Mutations in a minibinder against guanylate kinase

The target is a eukaryotic guanylate kinase: MSRPIVLSGPSGTGKSTLLKKLFAEYPDTFGFSVSSTTRNARPGEVDGKDYNFVSVENFKKMIDEDKFIEWAQFSGNYYGTTVASVQQVIASGKTCILDIDMQGVKAVKNKKELNARFLFIAPPSVEDLKTRLVGRGTETDESIKKRLDAATAELEYAKTGAHDQTIVNDDLDKAYTELKNFIFEK

The starting binder has 68 residues: ERFSDESFEEVSDLYFDFRRHAQRGISPAEEEGYLRRFAGFPPSLLRVFASQFGRPFFRDLIAAALAR

Backbone model:
Amino acid sequence: MSRPIVLSGPSGTGKSTLLKKLFAEYPDTFGFSVSSTTRNARPGEVDGKDYNFVSVENFKKMIDEDKFIEWAQFSGNYYGTTVASVQQVIASGKTCILDIDMQGVKAVKNKKELNARFLFIAPPSVEDLKTRLVGRGTETDESIKKRLDAATAELEYAKTGAHDQTIVNDDLDKAYTELKNFIFEK
Amino acid sequence: ERFSDESFEEVSDLYFDFRRHAQRGISPAEEEGYLRRFAGFPPSLLRVFASQFGRPFFRDLIAAALAR
Repeated sequence: MSRPIVLSGPSGTGKSTLLKKLFAEYPDTFGFSVSSTTRNARPGEVDGKDYNFVSVENFKKMIDEDKFIEWAQFSGNYYGTTVASVQQVIASGKTCILDIDMQGVKAVKNKKELNARFLFIAPPSVEDLKTRLVGRGTETDESIKKRLDAATAELEYAKTGAHDQTIVNDDLDKAYTELKNFIFEK
Repeated sequence: ERFSDESFEEVSDLYFDFRRHAQRGISPAEEEGYLRRFAGFPPSLLRVFASQFGRPFFRDLIAAALAR
């Protein structure tokens, strides 16, 4: 059974572009965990497939029992990803990719039973990252500063050896080759 | 109808911004702000992310944005 792969990296590093290429090339290799939610199922939704539908009472009990990797609230409902849901993807014979931020990386590290592998996508430099974010034309100066401050924190965390590998995404094709080598253990 | 790789990156960045707020308790006004920003992306882009990324509440978030 494959080990889950935790993918992280700052805003603007091309992480989602790399994942898009990966999923297009390998449409049947990867699986995604089924989230738990406290909202009611909608017509046509199937428990255990679309979501694991749970009561608010049970969701809170699961929080207290430390069952979640992450959880949040949206529109008056709870949503979360459990360790068990990731293990179910692995049991199905698919590779589980967890696309998460630095706090999520720390949370998964505390769930040692997952035995995850950690990959970090880095920009060539903070200046390159700034240039890319400015070039979007949709961000304020304040928003760009917040993203660069967050990226600096993520880069400092990566320097501690938190990840099994770092890929510097300067050239997309090269970075994609490195991504595939990591995922398929080459 | 077409969208760039940078648009995929923008959706991902916005999702993580939203997720961090939702983890700390998001107000109705903040939630509405995010929904409007997501609604500014092409629906086909949002549906691709919803189908390819199994993240907490991402499908519900995208569905709410598309309803606008």

All structures and effects on binding described here are computed predictions, not measurements.

The first mutant changes the binder's E to K at position 9 and L to F at position 35, and is predicted to strongly destabilize the complex. E9, in helix 1, hydrogen bonds to the backbone of target K15, S16 and T17, while L35 has no steady contact. The mutant cannot be placed reliably on the target. Lysine probably fails where backbone amides favor a carboxylate, though the two mutations are not separated. The starting binder remains the working design.

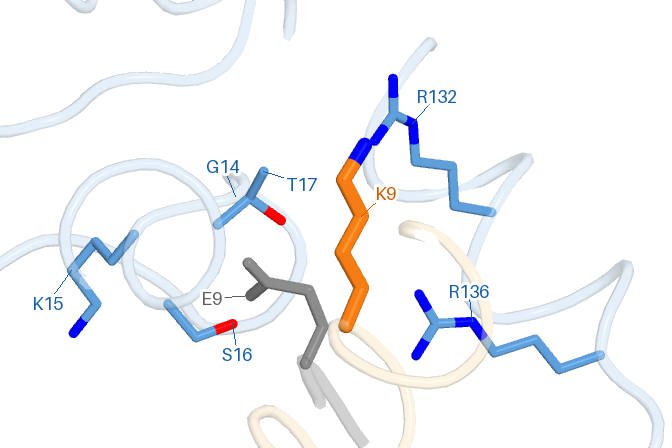
E to K at position 9 beside target K15, S16 and T17, with the old side chain gray, the new one orange and target residues blue. Only one of the repeated predictions is pictured each time, with dashes for its possible hydrogen bonds; the description keeps to bonds found in a majority of the models.

Changing G to K at position 54 and F to M at position 57 is predicted to stabilize the complex. Both lie in the loop before helix 4. K54 rests against target F32, which glycine only grazed, and M57 keeps the packing on target A72 and Y79. The added surface at 54 may help, but either mutation could be responsible. Both enter the working design.

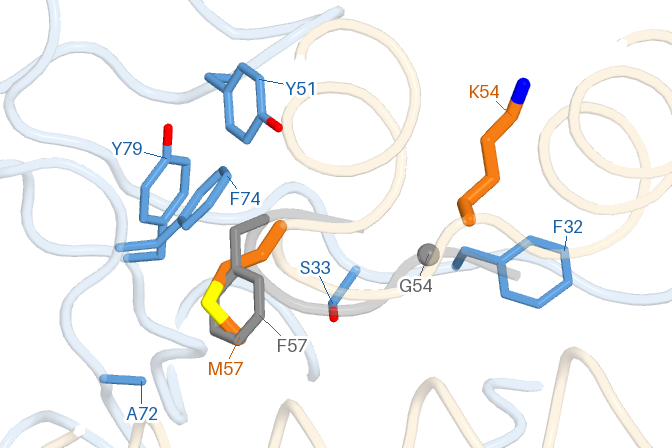
G to K at position 54 and F to M at position 57, with target F32, A72 and Y79.

Q to K at position 23 leaves predicted stability about the same. This helix 1 lysine forms salt bridges with target E70 and D101, where glutamine made only marginal contacts. Binder R20 loses its own bridge to D101, so the gain may amount to a swap. The mutation is not kept.

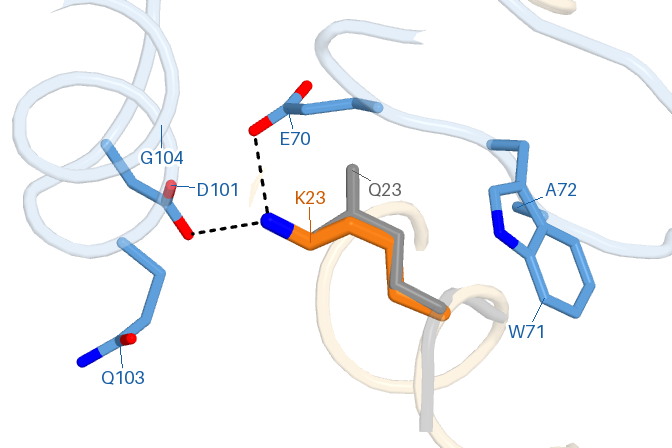
Q to K at position 23, with target E70, A72 and D101.

With D to N at position 5, the complex is predicted to be about as stable as before. Asparagine still packs against target T17 but gives up the salt bridge to target K20, suggesting that this charge pair is dispensable. The working design retains D5.

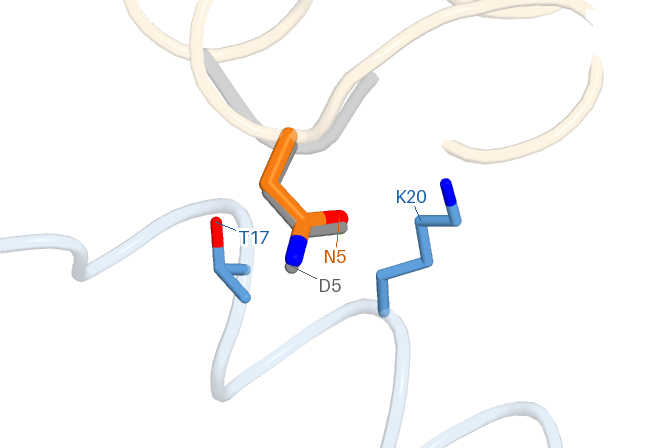
D to N at position 5, with target T17 and K20.

A mutant combining F to Q at position 3 with R to K at position 19 is predicted to be neutral. F3 only brushes target K20, so glutamine has little to lose. K19 preserves the salt bridge to target E70, though not arginine's hydrogen bond to the target D99 backbone. Neither is carried forward.

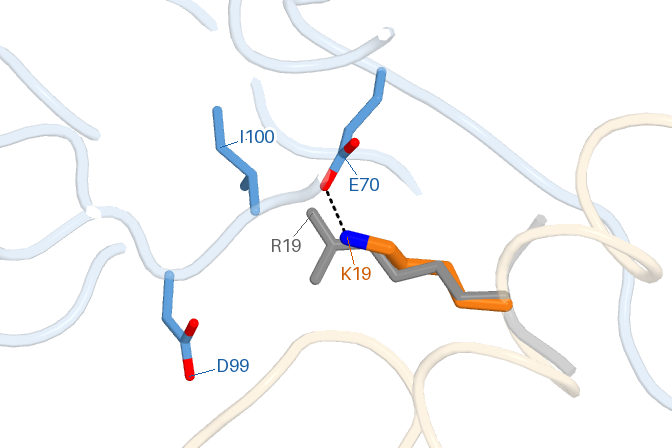
R to K at position 19, with target E70, D99 and I100.

E to W at position 10 with E to T at position 31 has little predicted effect. Tryptophan keeps the contact with target R136 and extends to T138. In helix 2, the shorter threonine still meets target F74 but loses the hydrogen bonds to S75. These effects may be small or may cancel, and the working design is unchanged.

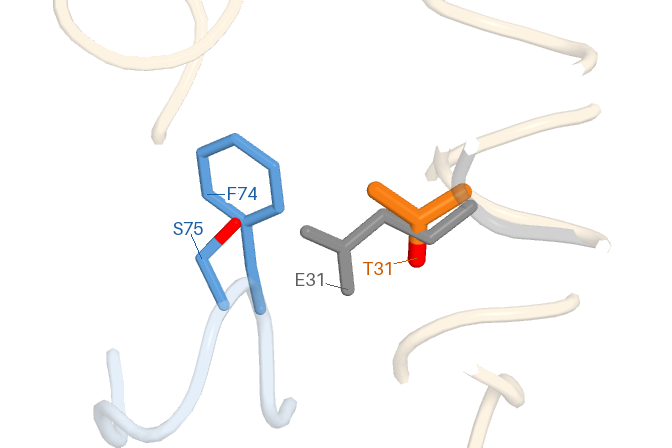
E to T at position 31, with target F74 and S75.

V to Q at position 48 is predicted to stabilize the complex. Neither side chain at this helix 3 position makes steady contact with the target. Binder R55 gains packing against target D99, so the effect may be indirect, but the contacts do not establish a cause. Q48 joins the working design.

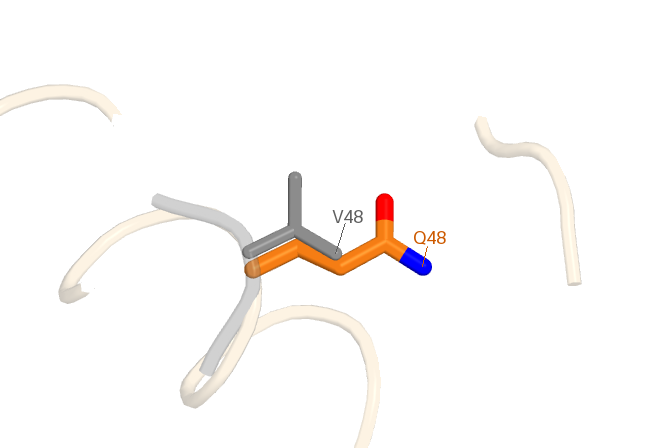
V to Q at position 48, with no target residue close enough to draw.

Together, E to A at position 6 and L to E at position 61 are predicted to destabilize the complex severely. Alanine removes the salt bridges to target R132 and R136. E61 still lies against target F74, but puts a charge where leucine offered the ring a nonpolar surface. Either could be costly, and both are discarded.

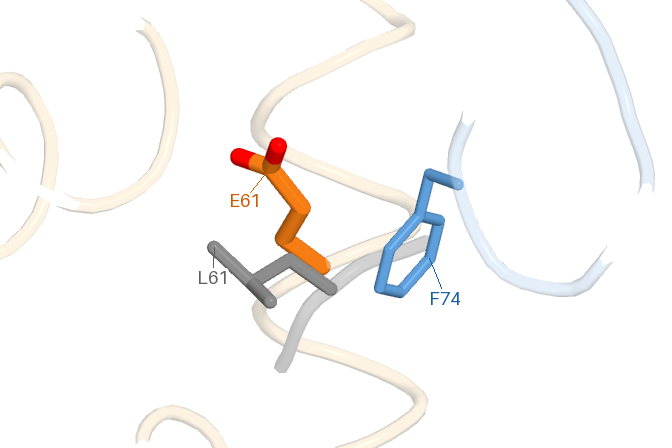
L to E at position 61, with target F74.

The mutant with D to Y at position 5 and D to Q at position 60 is predicted to strongly destabilize the complex. Y5 trades the bridge to target K20 for packing on L172. D60, in helix 4, forms salt bridges with target R39 and R42 and hydrogen bonds with Y51 and Y79; neutral glutamine hydrogen bonds only to the arginines. Since losing the charge at 5 was tolerated earlier, position 60 is the likelier cause, although tyrosine's bulk may contribute. Neither is kept.

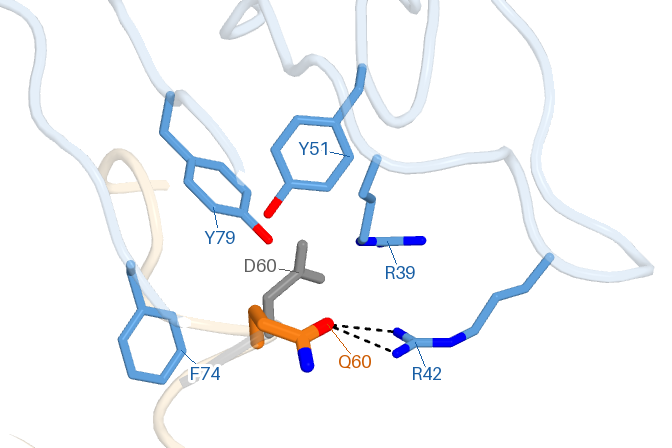
D to Q at position 60, with target R39, R42, Y51 and Y79.

Pairing D to S at position 13 with Q to K at position 23 makes no clear difference to predicted stability. Serine loses aspartate's contacts with target S11, G12 and R136 but hydrogen bonds to R147. K23 bridges target E70 and D101, perhaps compensating. The working design stays as it is.

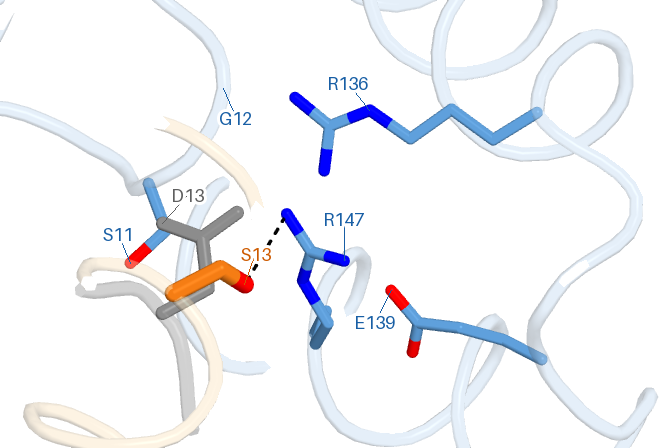
D to S at position 13, with target S11, G12, R136 and R147.

F to H at position 8 plus D to Y at position 17 is predicted to destabilize the complex. Histidine replaces packing on target K20 with a hydrogen bond, while tyrosine loses the salt bridge to target R147 and scarcely reaches K146. The new contacts apparently do not make up for the old, and the pair is dropped.

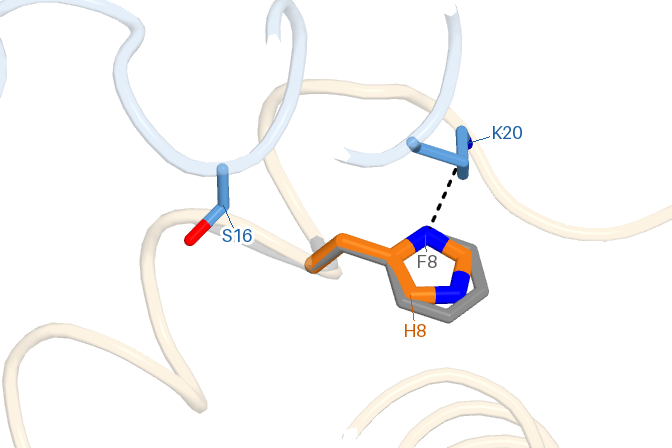
F to H at position 8, with target S16 and K20.

F to N at position 16 plus Q to T at position 52 is predicted to stabilize the complex. F16 had packed on target D99 and I100, and Q52 on target K20, whereas their smaller replacements hardly reach the target. Binder R55 gains a hydrogen bond to the D99 backbone. Removing a bulky ring beside that acidic residue may make room for polar contacts, but this is an inference. The working design takes both mutations.

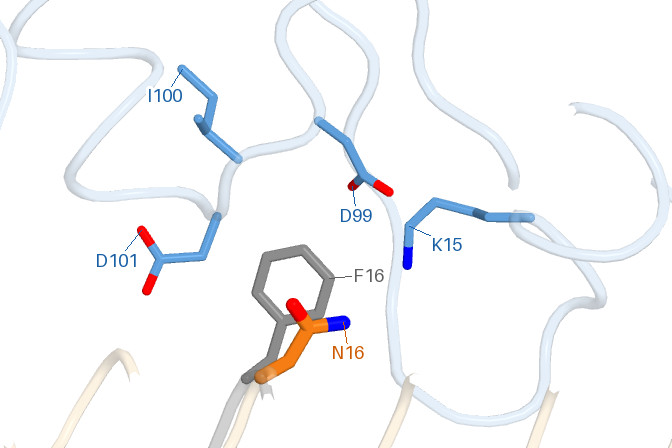
F to N at position 16, with target K15, D99 and I100.

Combining Q to K at position 23 with P to G at position 56 is predicted to destabilize the complex. K23 bridges target E70 and D101, and the G56 backbone hydrogen bonds to target Y51. However, binder A22 and R55 lose their bonds to the backbones of target Q73 and D99. K23 alone was neutral earlier, so a loop loosened by glycine is a plausible cause. Both are left out.

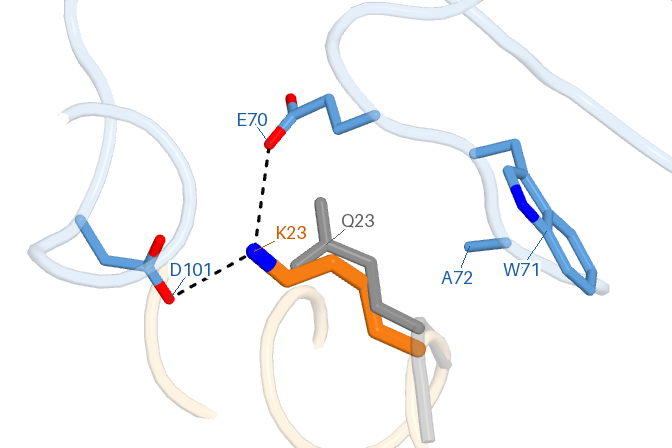
Q to K at position 23, with target E70, W71, A72 and D101.

Predicted stability holds about level with S to A at position 12 and Q to K at position 23. Serine and alanine alike only skim target S16. Lysine gains its usual salt bridges, while the backbone bond between binder A22 and target Q73 disappears. This mutant is not adopted.

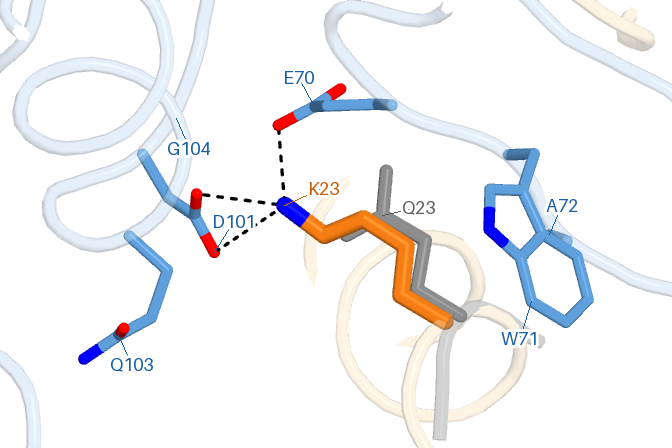
Q to K at position 23, with target E70, D101 and Q103.

D to E at position 17 is predicted to neither stabilize nor destabilize the complex appreciably. Both acids form a salt bridge with target R147, whose flexible side chain presumably accommodates the extra length. D17 stays.

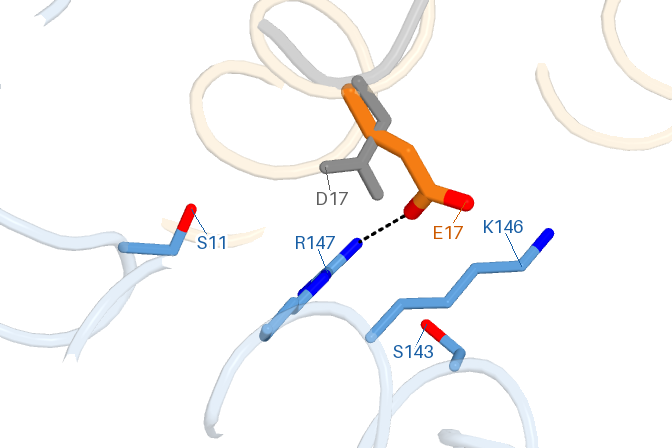
D to E at position 17, with target K146 and R147.

A mutant carrying R to K at position 19 and D to M at position 60 is predicted to destabilize the complex. K19 keeps the bridge to target E70, as it did in an earlier, neutral mutant. Methionine packs on target R39 and Y79 but makes none of aspartate's salt bridges or hydrogen bonds, which again points to position 60. Neither mutation is retained.

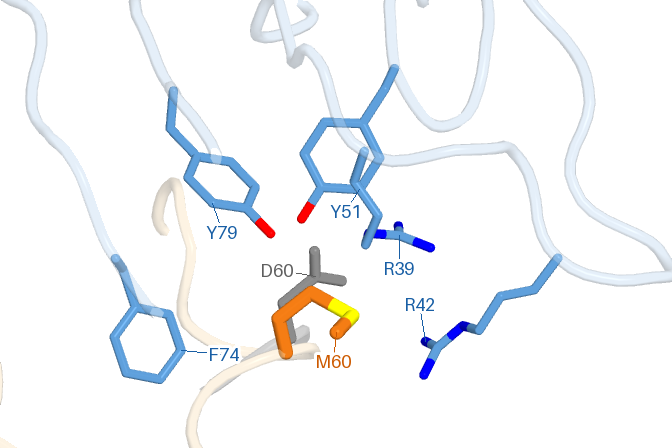
D to M at position 60, with target R39, R42, Y51 and Y79.

Made alone on the current working design, Q to K at position 23 leaves predicted stability essentially unchanged. Salt bridges to target E70 and D101 replace glutamine's hydrogen bond to E70 and packing on A72. Binder A22 loses its bond to target Q73, possibly offsetting the gain. Q23 remains.

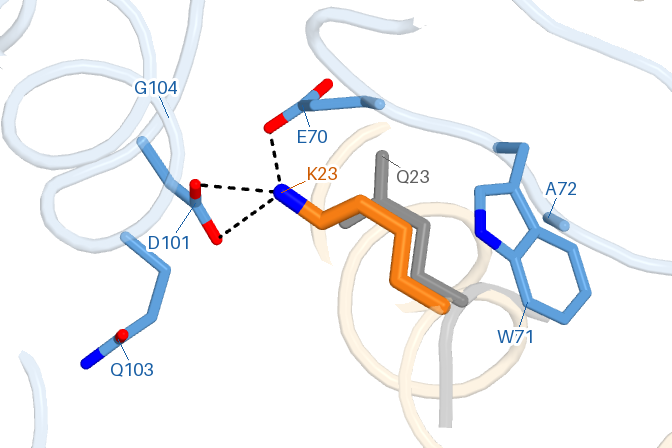
Q to K at position 23, with target E70, A72 and D101.

The best design overall is predicted to form a far more stable complex than the starting binder, with a confidently modelled interface. It carries N16, Q48, T52, K54 and M57: ERFSDESFEEVSDLYNDFRRHAQRGISPAEEEGYLRRFAGFPPSLLRQFASTFKRPMFRDLIAAALAR

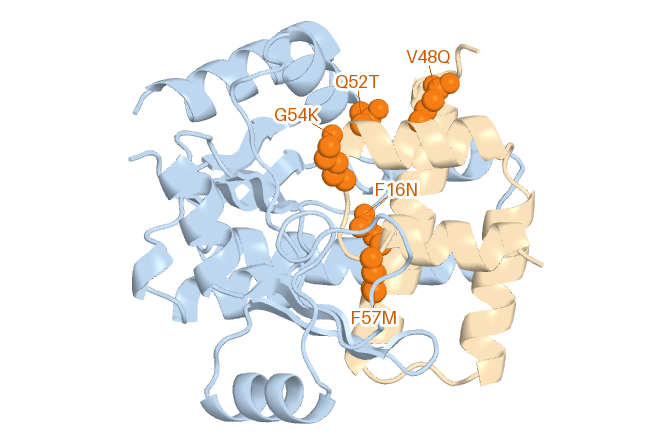
The final complex, with the target pale blue, the binder pale orange and side chains that differ from the start as orange spheres.

The predictions favor a binder that presents acids to this target: E9 for the backbone around target S16 and T17, E6 for target R132 and R136, D60 for target R39, R42, Y51 and Y79, and either D or E at 17 for target R147. The target's acidic E70, D99 and D50 are met by basic binder residues at 19, 55 and 59. Nonpolar packing comes from binder F8 on target K20, binder M57 on target A72 and Y79, and binder F18, L35 and L61 on target F74. Binder Q48 is favored on its own, whereas K54 with M57, and the small polar N16 with T52, are supported only as pairs.

Although the evidence comes from double mutants, the predictions argue against removing or reversing the charges at binder positions 6, 9, 17 and 60, putting polar residues at 8 or 61, or replacing P56 with glycine. Extra salt bridges from position 23 come with losses elsewhere and bring no predicted benefit.